# A Nanobody Against a Bacterial HTH cro/C1-Type Domain

The target was an HTH cro/C1-type domain-containing protein from Bacteria; the chain shown may be only one domain of it. Domains of this family commonly bind DNA.

Target sequence: MTVSETKPSSRMKVAENVRVLRMAMGVSQEALALKAGFHRTYVSQVEREMVNLTVDNLDKLARALKVDSARLLAIPRKKKEKASP

The binder was a nanobody, a single antibody domain that meets its target mainly through three variable loops.

Starting binder sequence: EVQLVESGGGLVQTGGSLRLSCTASGSISSFDFIGWYRQVPGTQYELVAGIFLGEGILYEDSVKGRFTISRDNAKNTLYLQMNSLKPEDTGMYYCAGVMPGSRSLSWGQGTQVTVSS

Folding the sequences together gives this model.
Amino acid sequence: MTVSETKPSSRMKVAENVRVLRMAMGVSQEALALKAGFHRTYVSQVEREMVNLTVDNLDKLARALKVDSARLLAIPRKKKEKASP
Amino acid sequence: EVQLVESGGGLVQTGGSLRLSCTASGSISSFDFIGWYRQVPGTQYELVAGIFLGEGILYEDSVKGRFTISRDNAKNTLYLQMNSLKPEDTGMYYCAGVMPGSRSLSWGQGTQVTVSS
């Protein structure tokens, strides 16, 4: 019996990395969507893992966030579960 | 709860140079993203330069080729070397970063940079 642990999906990777970078740039989900040329709700849907992104749309997000598209697929750091002195 | 403390700001003539430092109370490599932000009075904060966990470096277009971001993990310090300074670079400069699982940036207190004509 194998342990049922899964790696983050590409949707999850994109969702978390977009959130981090958007926060780093200080822009709202709607502002990023408009900057990247998407419908105003698109970034919200991406961050909620509701979108199967095309490679071209990943590039549009990356360009708006001023990063290489590979950065949006980087493995997110997991929050430290028990870090209390 | 890593604290960030900036230093190195000051008054400099157009064309001059400054080096900003940001010292972290904990490990600077614990940030998913850490960088320098600036605010001109009456405007929003803008990202000047930043470093992602790993190797990604980001520069705002107007500072490319003039500013260099770097870090020294052993000293828990983030640097911004600012060359060829212009009056439009004047502003309050902040070190800030995104901690894993955080909903907001962790900010320093800022250091003033003033570039005179």

Both chains are numbered straight along the sequences shown, not by an antibody scheme.

The site combined two surfaces of the target. One was a helical stretch from Glu16 to Met25, with Val20, Leu21, Met23 and Ala24 offering hydrophobic surface and Arg19 adding positive charge. The other ran from Lys66 and Val67 through Arg71 to Ala74, Ile75, Pro76 and Arg77, greasy in places and strongly basic in others. Everything that follows, structures and outcomes alike, came from computation; nothing here was measured at the bench.

## First and third loops at the helix

The first candidate carried two mutations: phenylalanine 33 to asparagine in the binder's first loop, and leucine 105 to phenylalanine in its third. Predicted binding affinity following the pair turned out lower, so the starting design stayed as the reference. Neither version had a pose that could be trusted, so contacts could not explain the result. Asparagine's polarity may have suited position 33 poorly, but the pair cannot be separated.

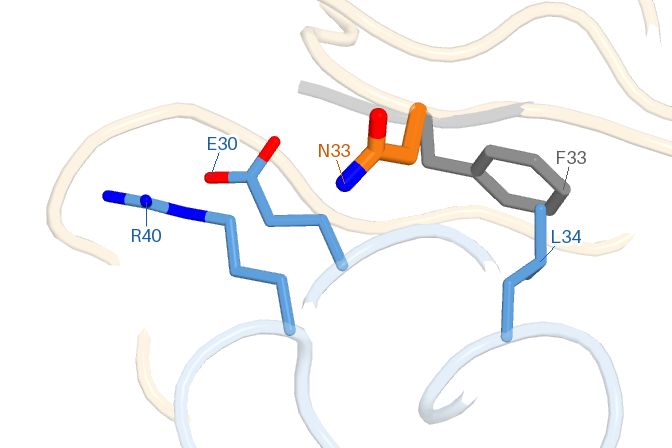
Phenylalanine 33 to asparagine, with the old side chain gray, the new one orange and target residues Glu30, Leu34 and Arg40 blue; the old binder is laid onto the new pose. Throughout, dashed lines are the polar contacts of just the one model drawn; the text goes by what most predictions agree on, which may be fewer bonds.

The next candidate changed valine 98 to methionine, in the third loop. A note on this mutation: it improved predicted affinity for the target, and the candidate became the reference. Valine had no reliable modelled contacts, whereas methionine lay against the target's Val20 and Met23. The likely reason is that a bulkier hydrophobic side chain covered more of that greasy surface.

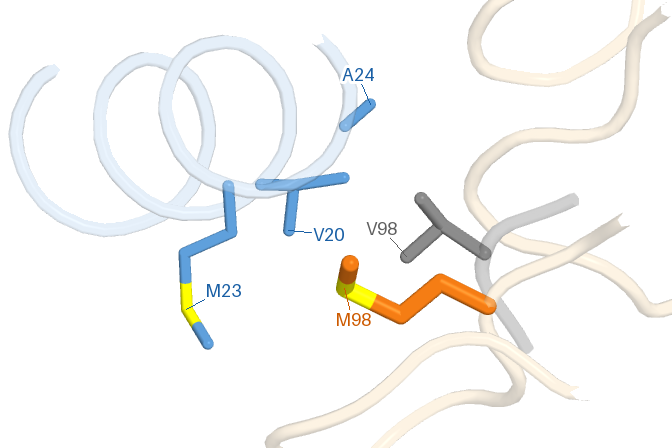
Valine 98 to methionine, shown with target residues Val20, Met23 and Ala24.

## The second loop and its neighbors

Another candidate paired serine 30 to threonine, in the first loop, with glutamate 55 to arginine, in the second. With both mutations, the complex was predicted to form far less readily, and the reference stayed put. In the reference, Ser30 only grazed the target's Arg77 and Lys80, while Glu55 formed a salt bridge with its Arg71. The variant had no dependable pose. Arginine 55 probably set positive charge against positive charge, though threonine 30 came along with it.

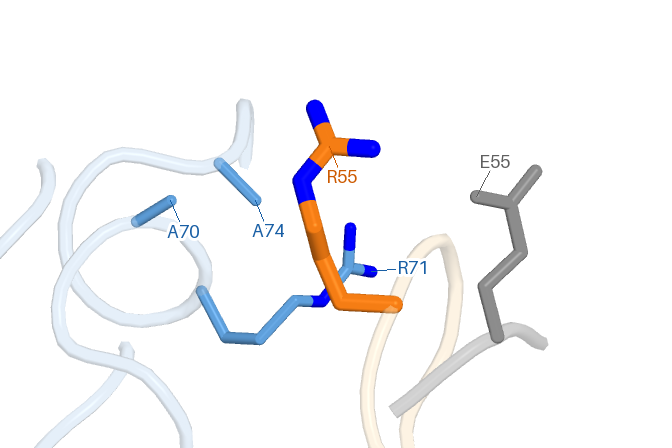
Glutamate 55 to arginine, with the variant laid onto the earlier design's pose and target residues Ala70, Arg71 and Ala74 drawn.

Next came aspartate 32 to threonine in the first loop, together with leucine 58 to glutamate at the far end of the second. For the binder in complex with the target, this double variant was predicted to be strongly affinity-reducing, and it was not carried forward. Asp32 had touched the target's Val20 but sat near Glu16, another negative charge. Leu58 had rested on Leu21, Lys66 and Val67. No trustworthy pose survived; a plausible cause was the charge glutamate brought to a largely hydrophobic spot.

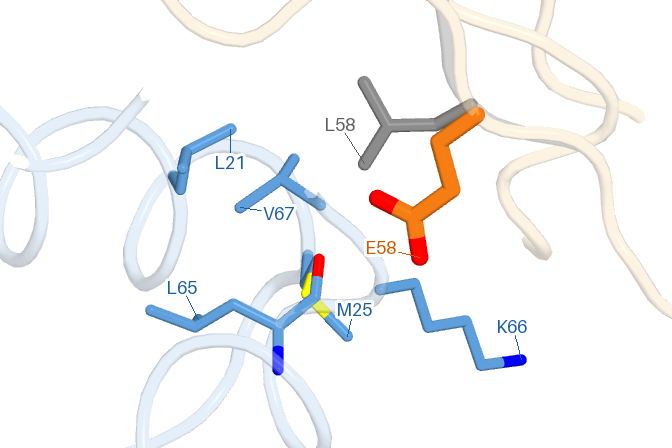
Leucine 58 to glutamate, with the variant laid onto the earlier design's pose and target residues Leu21, Met25, Leu65, Lys66 and Val67 drawn.

The following candidate had a single mutation, phenylalanine 52 to leucine, in the second loop. Predicted binding affinity following it was far lower, and the reference was unchanged. Phe52 had spanned both surfaces, touching the target's Asn17, Val20, Leu21 and Arg71. With leucine, the model no longer gave a reliable pose. Leucine is hydrophobic too, so the loss of the broad aromatic ring is the likely explanation.

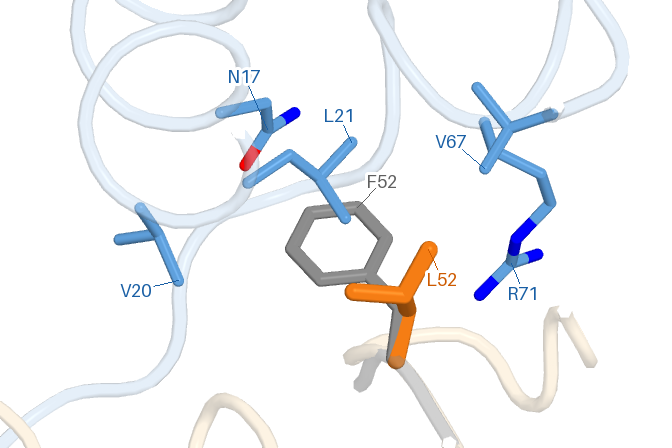
Phenylalanine 52 to leucine, with the variant laid onto the earlier design's pose and target residues Asn17, Val20, Leu21, Val67 and Arg71 drawn.

## Arg77 and the backbone of Ala24

One candidate joined phenylalanine 31 to tryptophan, in the first loop, with serine 104 to threonine, in the third. A note on this pair: it greatly weakened predicted affinity, so the reference held. Residue 31 had used its own backbone to hydrogen-bond to the target's Arg77, and Ser104 had only brushed Met23. Neither contact could be placed with confidence afterward. Since the bond at 31 did not depend on its side chain, the contacts do not explain so large a drop.

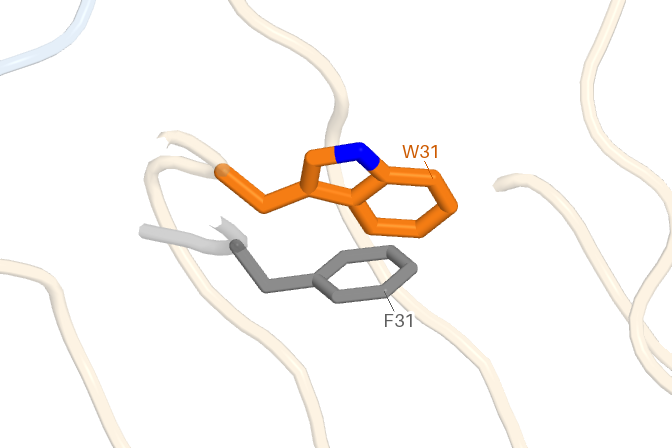
Phenylalanine 31 to tryptophan, with no target residue close enough to be drawn.

Another candidate combined phenylalanine 31 to tyrosine with leucine 105 to arginine. With these mutations, the complex was predicted to form more readily, and the candidate became the reference. Tyr31 kept the backbone hydrogen bond to the target's Arg77. At 105, leucine had made only slight contact with Ala24; arginine lay against that residue and its side chain hydrogen-bonded to Ala24's backbone. That added polar contact may have outweighed the loss of Leu58's contact with the target's Leu21, but the gain belongs to the pair.

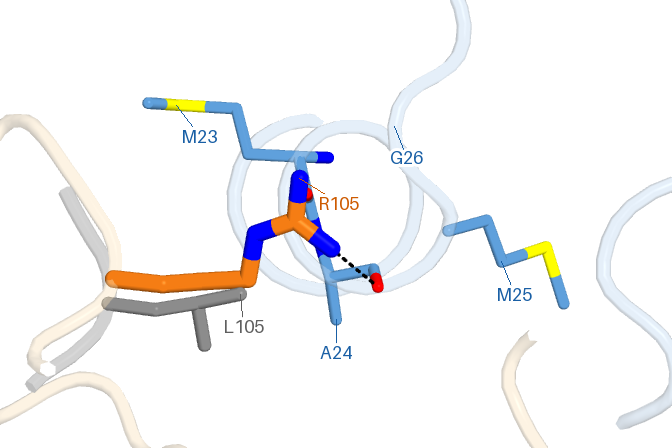
Leucine 105 to arginine, shown with target residues Met23, Ala24, Met25 and Gly26.

Then serine 30 to alanine was tried alongside arginine 105 to tyrosine. For the binder in complex with the target, the double variant was predicted to be a markedly affinity-reducing change, and it was set aside. Ser30 had made only a faint contact with the target's Arg77, while Arg105 had held Ala24 by its backbone. Neither contact remained in a credible pose. Tyrosine is shorter than arginine and lacks its charge, which may have cost that hold, although alanine 30 was not tested apart.

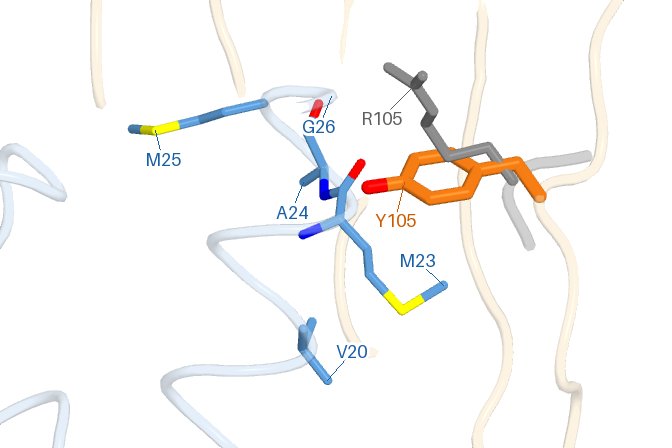
Arginine 105 to tyrosine, with the variant laid onto the earlier design's pose and target residues Val20, Met23, Ala24, Met25 and Gly26 drawn.

The next pair, both in the first loop, was serine 29 to leucine and tyrosine 31 to phenylalanine. Predicted binding affinity following them was far lower, and the reference remained. Residues 29 and 31 had each hydrogen-bonded to the target's Arg77 through their backbones, and neither bond could be modelled reliably afterward. Earlier references had carried phenylalanine 31, so bulky, greasy leucine 29 is the likelier source of trouble, but this candidate alone cannot prove it.

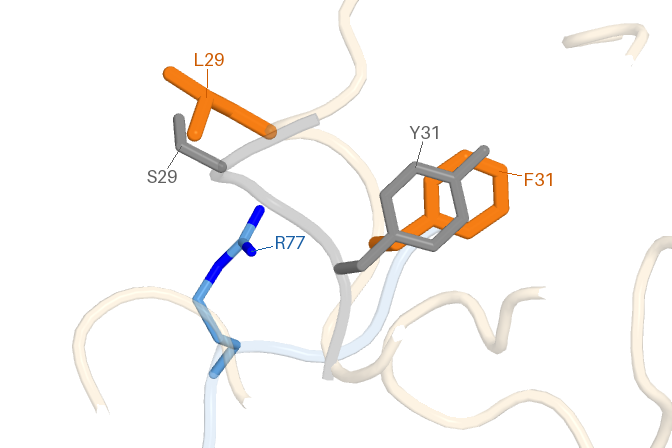
Serine 29 to leucine and tyrosine 31 to phenylalanine, shown with target residue Arg77.

## Between Glu16, Arg71 and Arg19

A further candidate took aspartate 32 to asparagine and phenylalanine 52 to methionine. A note on the pair: it weakened predicted affinity for the target, and the reference stayed. Asparagine escaped the charge clash with the target's Glu16, touched Val20 and Arg77, and hydrogen-bonded to Arg77's backbone. Methionine, however, lost Phe52's contact with Val20 and its backbone bond to Arg71, keeping Asn17, Leu21 and Arg71 only as surface contacts. Elsewhere, Pro100 gained Lys78, while Phe33 lost Leu21 and Leu53 lost Arg77. The missing aromatic ring may have mattered more than the gains at 32.

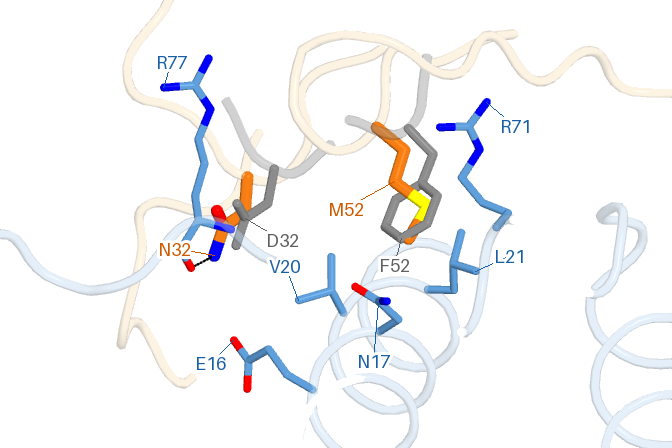
Phenylalanine 52 to methionine and aspartate 32 to asparagine, shown with target residues Glu16, Asn17, Val20, Leu21, Arg71 and Arg77.

Serine 30 to tyrosine, in the first loop, then came with glycine 56 to phenylalanine, in the second. With both in place, the complex was predicted to form more readily, and this candidate became the reference. Tyr30 lay along the target's Lys80, and Phe56 covered Arg71, which glycine had only skimmed. Leu53 gained a backbone hydrogen bond to Arg77, while Glu55 lost its salt bridge with Arg71. Larger side chains probably supplied useful surface, but the two contributions remain unseparated.

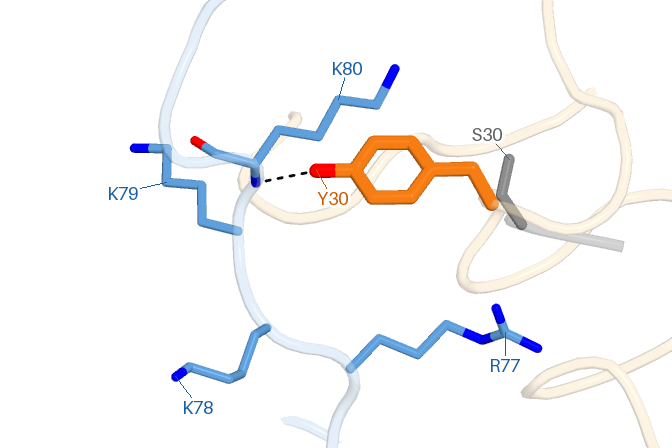
Serine 30 to tyrosine, shown with target residues Arg77, Lys78, Lys79 and Lys80.

Arginine 103 to asparagine, in the third loop, was tested alone. For the binder in complex with the target, this variant was predicted to be affinity-enhancing, and it became the reference. Arg103 had sat near the target's Arg19, positive beside positive; asparagine made only light contact with Arg19 and Met23. Asp61 gained a salt bridge with Lys66, while Arg105 lost a hydrogen bond to Met23's backbone. Relief of the charge clash is the simplest reading.

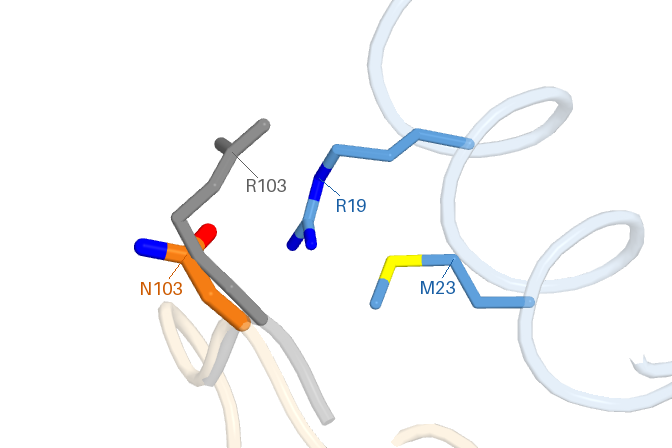
Arginine 103 to asparagine, shown with target residues Arg19 and Met23.

Aspartate 32 to threonine returned, now with phenylalanine 56 to isoleucine. Predicted binding affinity following the pair was essentially unchanged, so the reference was kept. Threonine still met the target's Val20 without a charge near Glu16, and isoleucine still covered Arg71. Pro100 gained Lys78, but Phe52 lost Arg71. Retained contacts at both mutated positions may account for the level result.

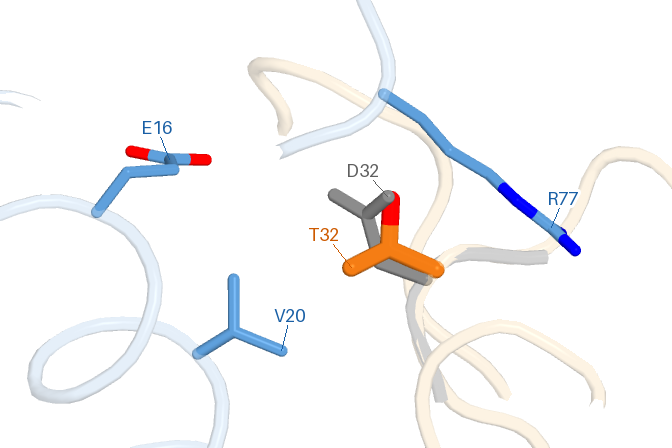
Aspartate 32 to threonine, shown with target residues Glu16, Val20 and Arg77.

## The loop edges and the turn at Gly54

Serine 102 to threonine, in the third loop, came next by itself. A note on this mutation: it left predicted affinity about as it was, and the reference did not change. Residue 102 hydrogen-bonded to the target's Arg19 through its backbone both before and after. That shared bond probably explains why the extra methyl group mattered little.

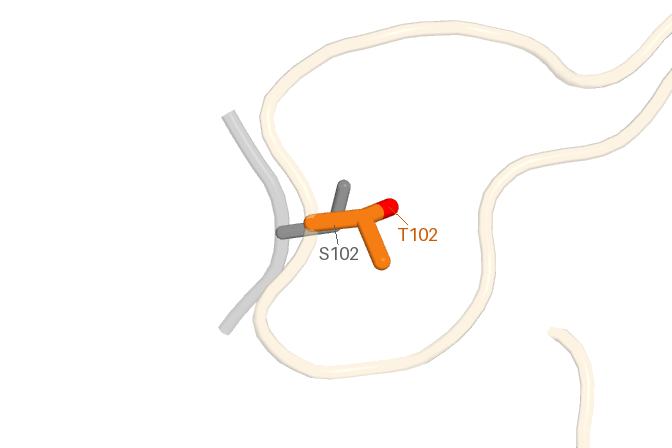
Serine 102 to threonine, with no target residue close enough to be drawn.

Tyrosine 30 to aspartate was also tested alone. With it, the complex was predicted to form about as readily, and the reference stayed. Tyr30 had made a backbone hydrogen bond to the target's Arg77 and lain against Lys80; aspartate only skimmed Arg77, and Phe52 lost Arg71. A negative charge near this basic edge may have offset the lost contacts.

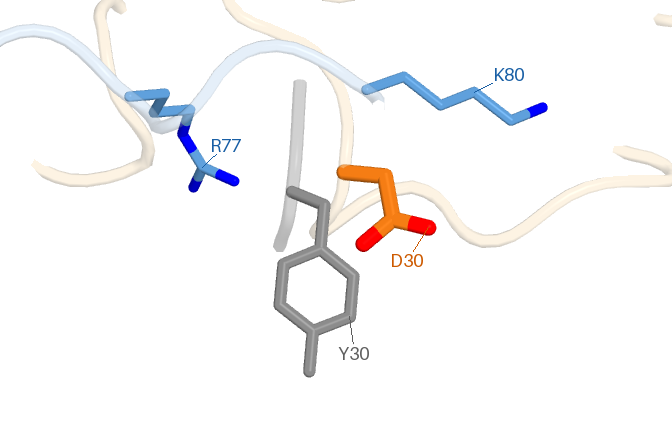
Tyrosine 30 to aspartate, shown with target residues Arg77 and Lys80.

Another candidate combined aspartate 32 to leucine with methionine 98 to isoleucine. For the binder in complex with the target, the double variant was predicted to be affinity-enhancing, and it became the reference. Leu32 kept Val20 without placing a negative charge near Glu16. Ile98 touched Val20, Met23 and Ala24, where methionine had held only Met23. Leu53 gained Ala74 and Pro76, and Glu55 gained a salt bridge with Arg77. In exchange, residues 29 and 31 lost their backbone bonds to Arg77, and Phe33 lost Leu21. Better hydrophobic matching probably helped, with credit shared by the pair.

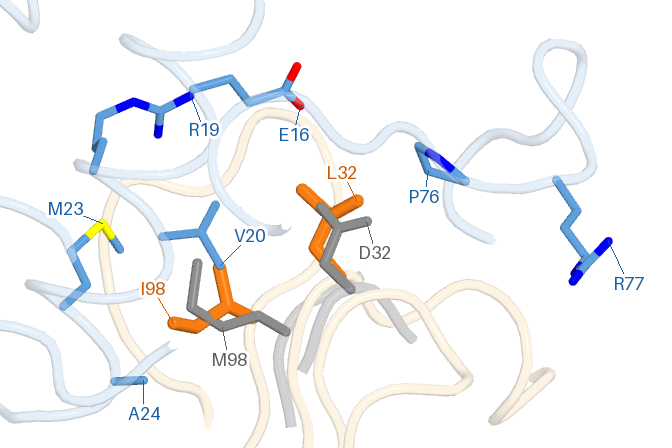
Methionine 98 to isoleucine and aspartate 32 to leucine, shown with target residues Glu16, Arg19, Val20, Met23, Ala24, Pro76 and Arg77.

Tyrosine 30 to histidine was then paired with serine 104 to asparagine. Predicted binding affinity following these mutations was about the same, and the reference held. Tyr30 no longer had a lasting contact in this reference; histidine touched the target's Lys78 and hydrogen-bonded to it. Asparagine 104, like serine, only grazed Met23. The new contact at Lys78 brought no predicted gain, and the contacts do not show why.

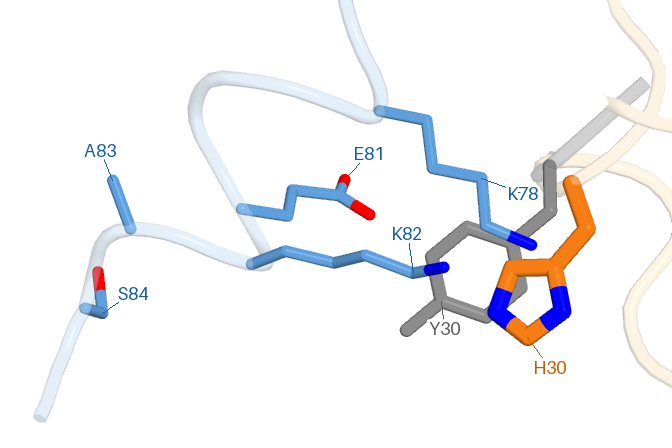
Tyrosine 30 to histidine, shown with target residues Lys78, Glu81, Lys82, Ala83 and Ser84.

Glycine 54 to aspartate, in the second loop, was tested alone. A note on this mutation: it weakened predicted affinity, leaving the reference in place. Aspartate formed a salt bridge with the target's Arg71, but the pose shifted. Phe52 lost Asn17 and Arg71, and Leu53 exchanged Ala74 for Arg77. The new charge pair probably did not repay the disrupted contacts around it.

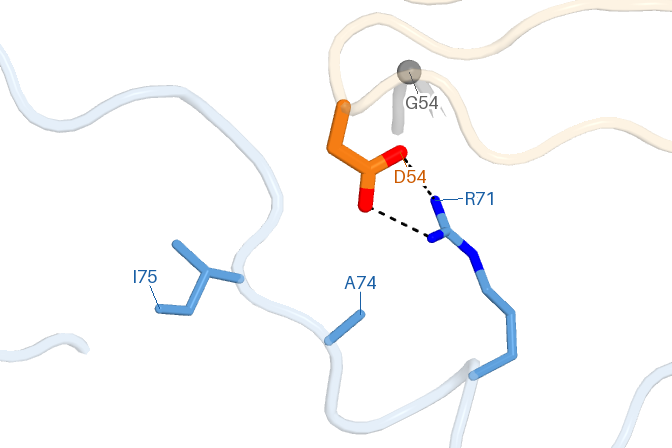
Glycine 54 to aspartate, shown with target residues Arg71, Ala74 and Ile75.

## The assembled interface

The best design was therefore the reference carrying leucine 32 and isoleucine 98. It was predicted to bind far better than the starting design, with a confident modelled interface.

Final binder sequence: EVQLVESGGGLVQTGGSLRLSCTASGSISYYLFIGWYRQVPGTQYELVAGIFLGEFILYEDSVKGRFTISRDNAKNTLYLQMNSLKPEDTGMYYCAGIMPGSNSRSWGQGTQVTVSS

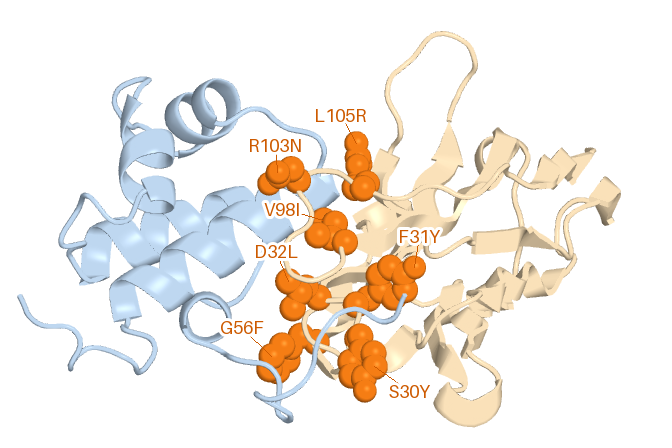
The whole final complex, with the target pale blue, the binder pale orange and the side chains that differ from the start shown as orange spheres.

## What this target wants from a binder

The predictions favored a hydrophobic center with selective polar contacts around it. Binder position 52 wanted phenylalanine, which bridged the target's Asn17, Val20, Leu21 and Arg71; leucine alone was far worse, and methionine was worse in a pair. Position 98 favored a hydrophobic side chain larger than valine. Leucine suited position 32 in the final design, where it avoided a negative charge near Glu16, though its share of the gain is unknown.

Around that center, arginine was the favored choice at 105, reaching the backbone of Met23 and Ala24 in the final model. The unmutated Tyr37 also hydrogen-bonded to Ala24's backbone. Glutamate at 55 suited the basic surface, pairing finally with Arg77, while leucine at 53 and 58 covered Ala74, Ile75, Pro76 and Val67. Bulk at 56 was compatible with Arg71, and position 30 tolerated several side chains once the later references were in place.

The predictions advised against positive charge at 103 beside Arg19, and against aspartate at 54, even though it found a salt bridge. They also urged caution with arginine at 55, glutamate at 58 and leucine at 29, each tested only alongside another mutation. A new contact was worth having only if the surrounding interface kept its shape.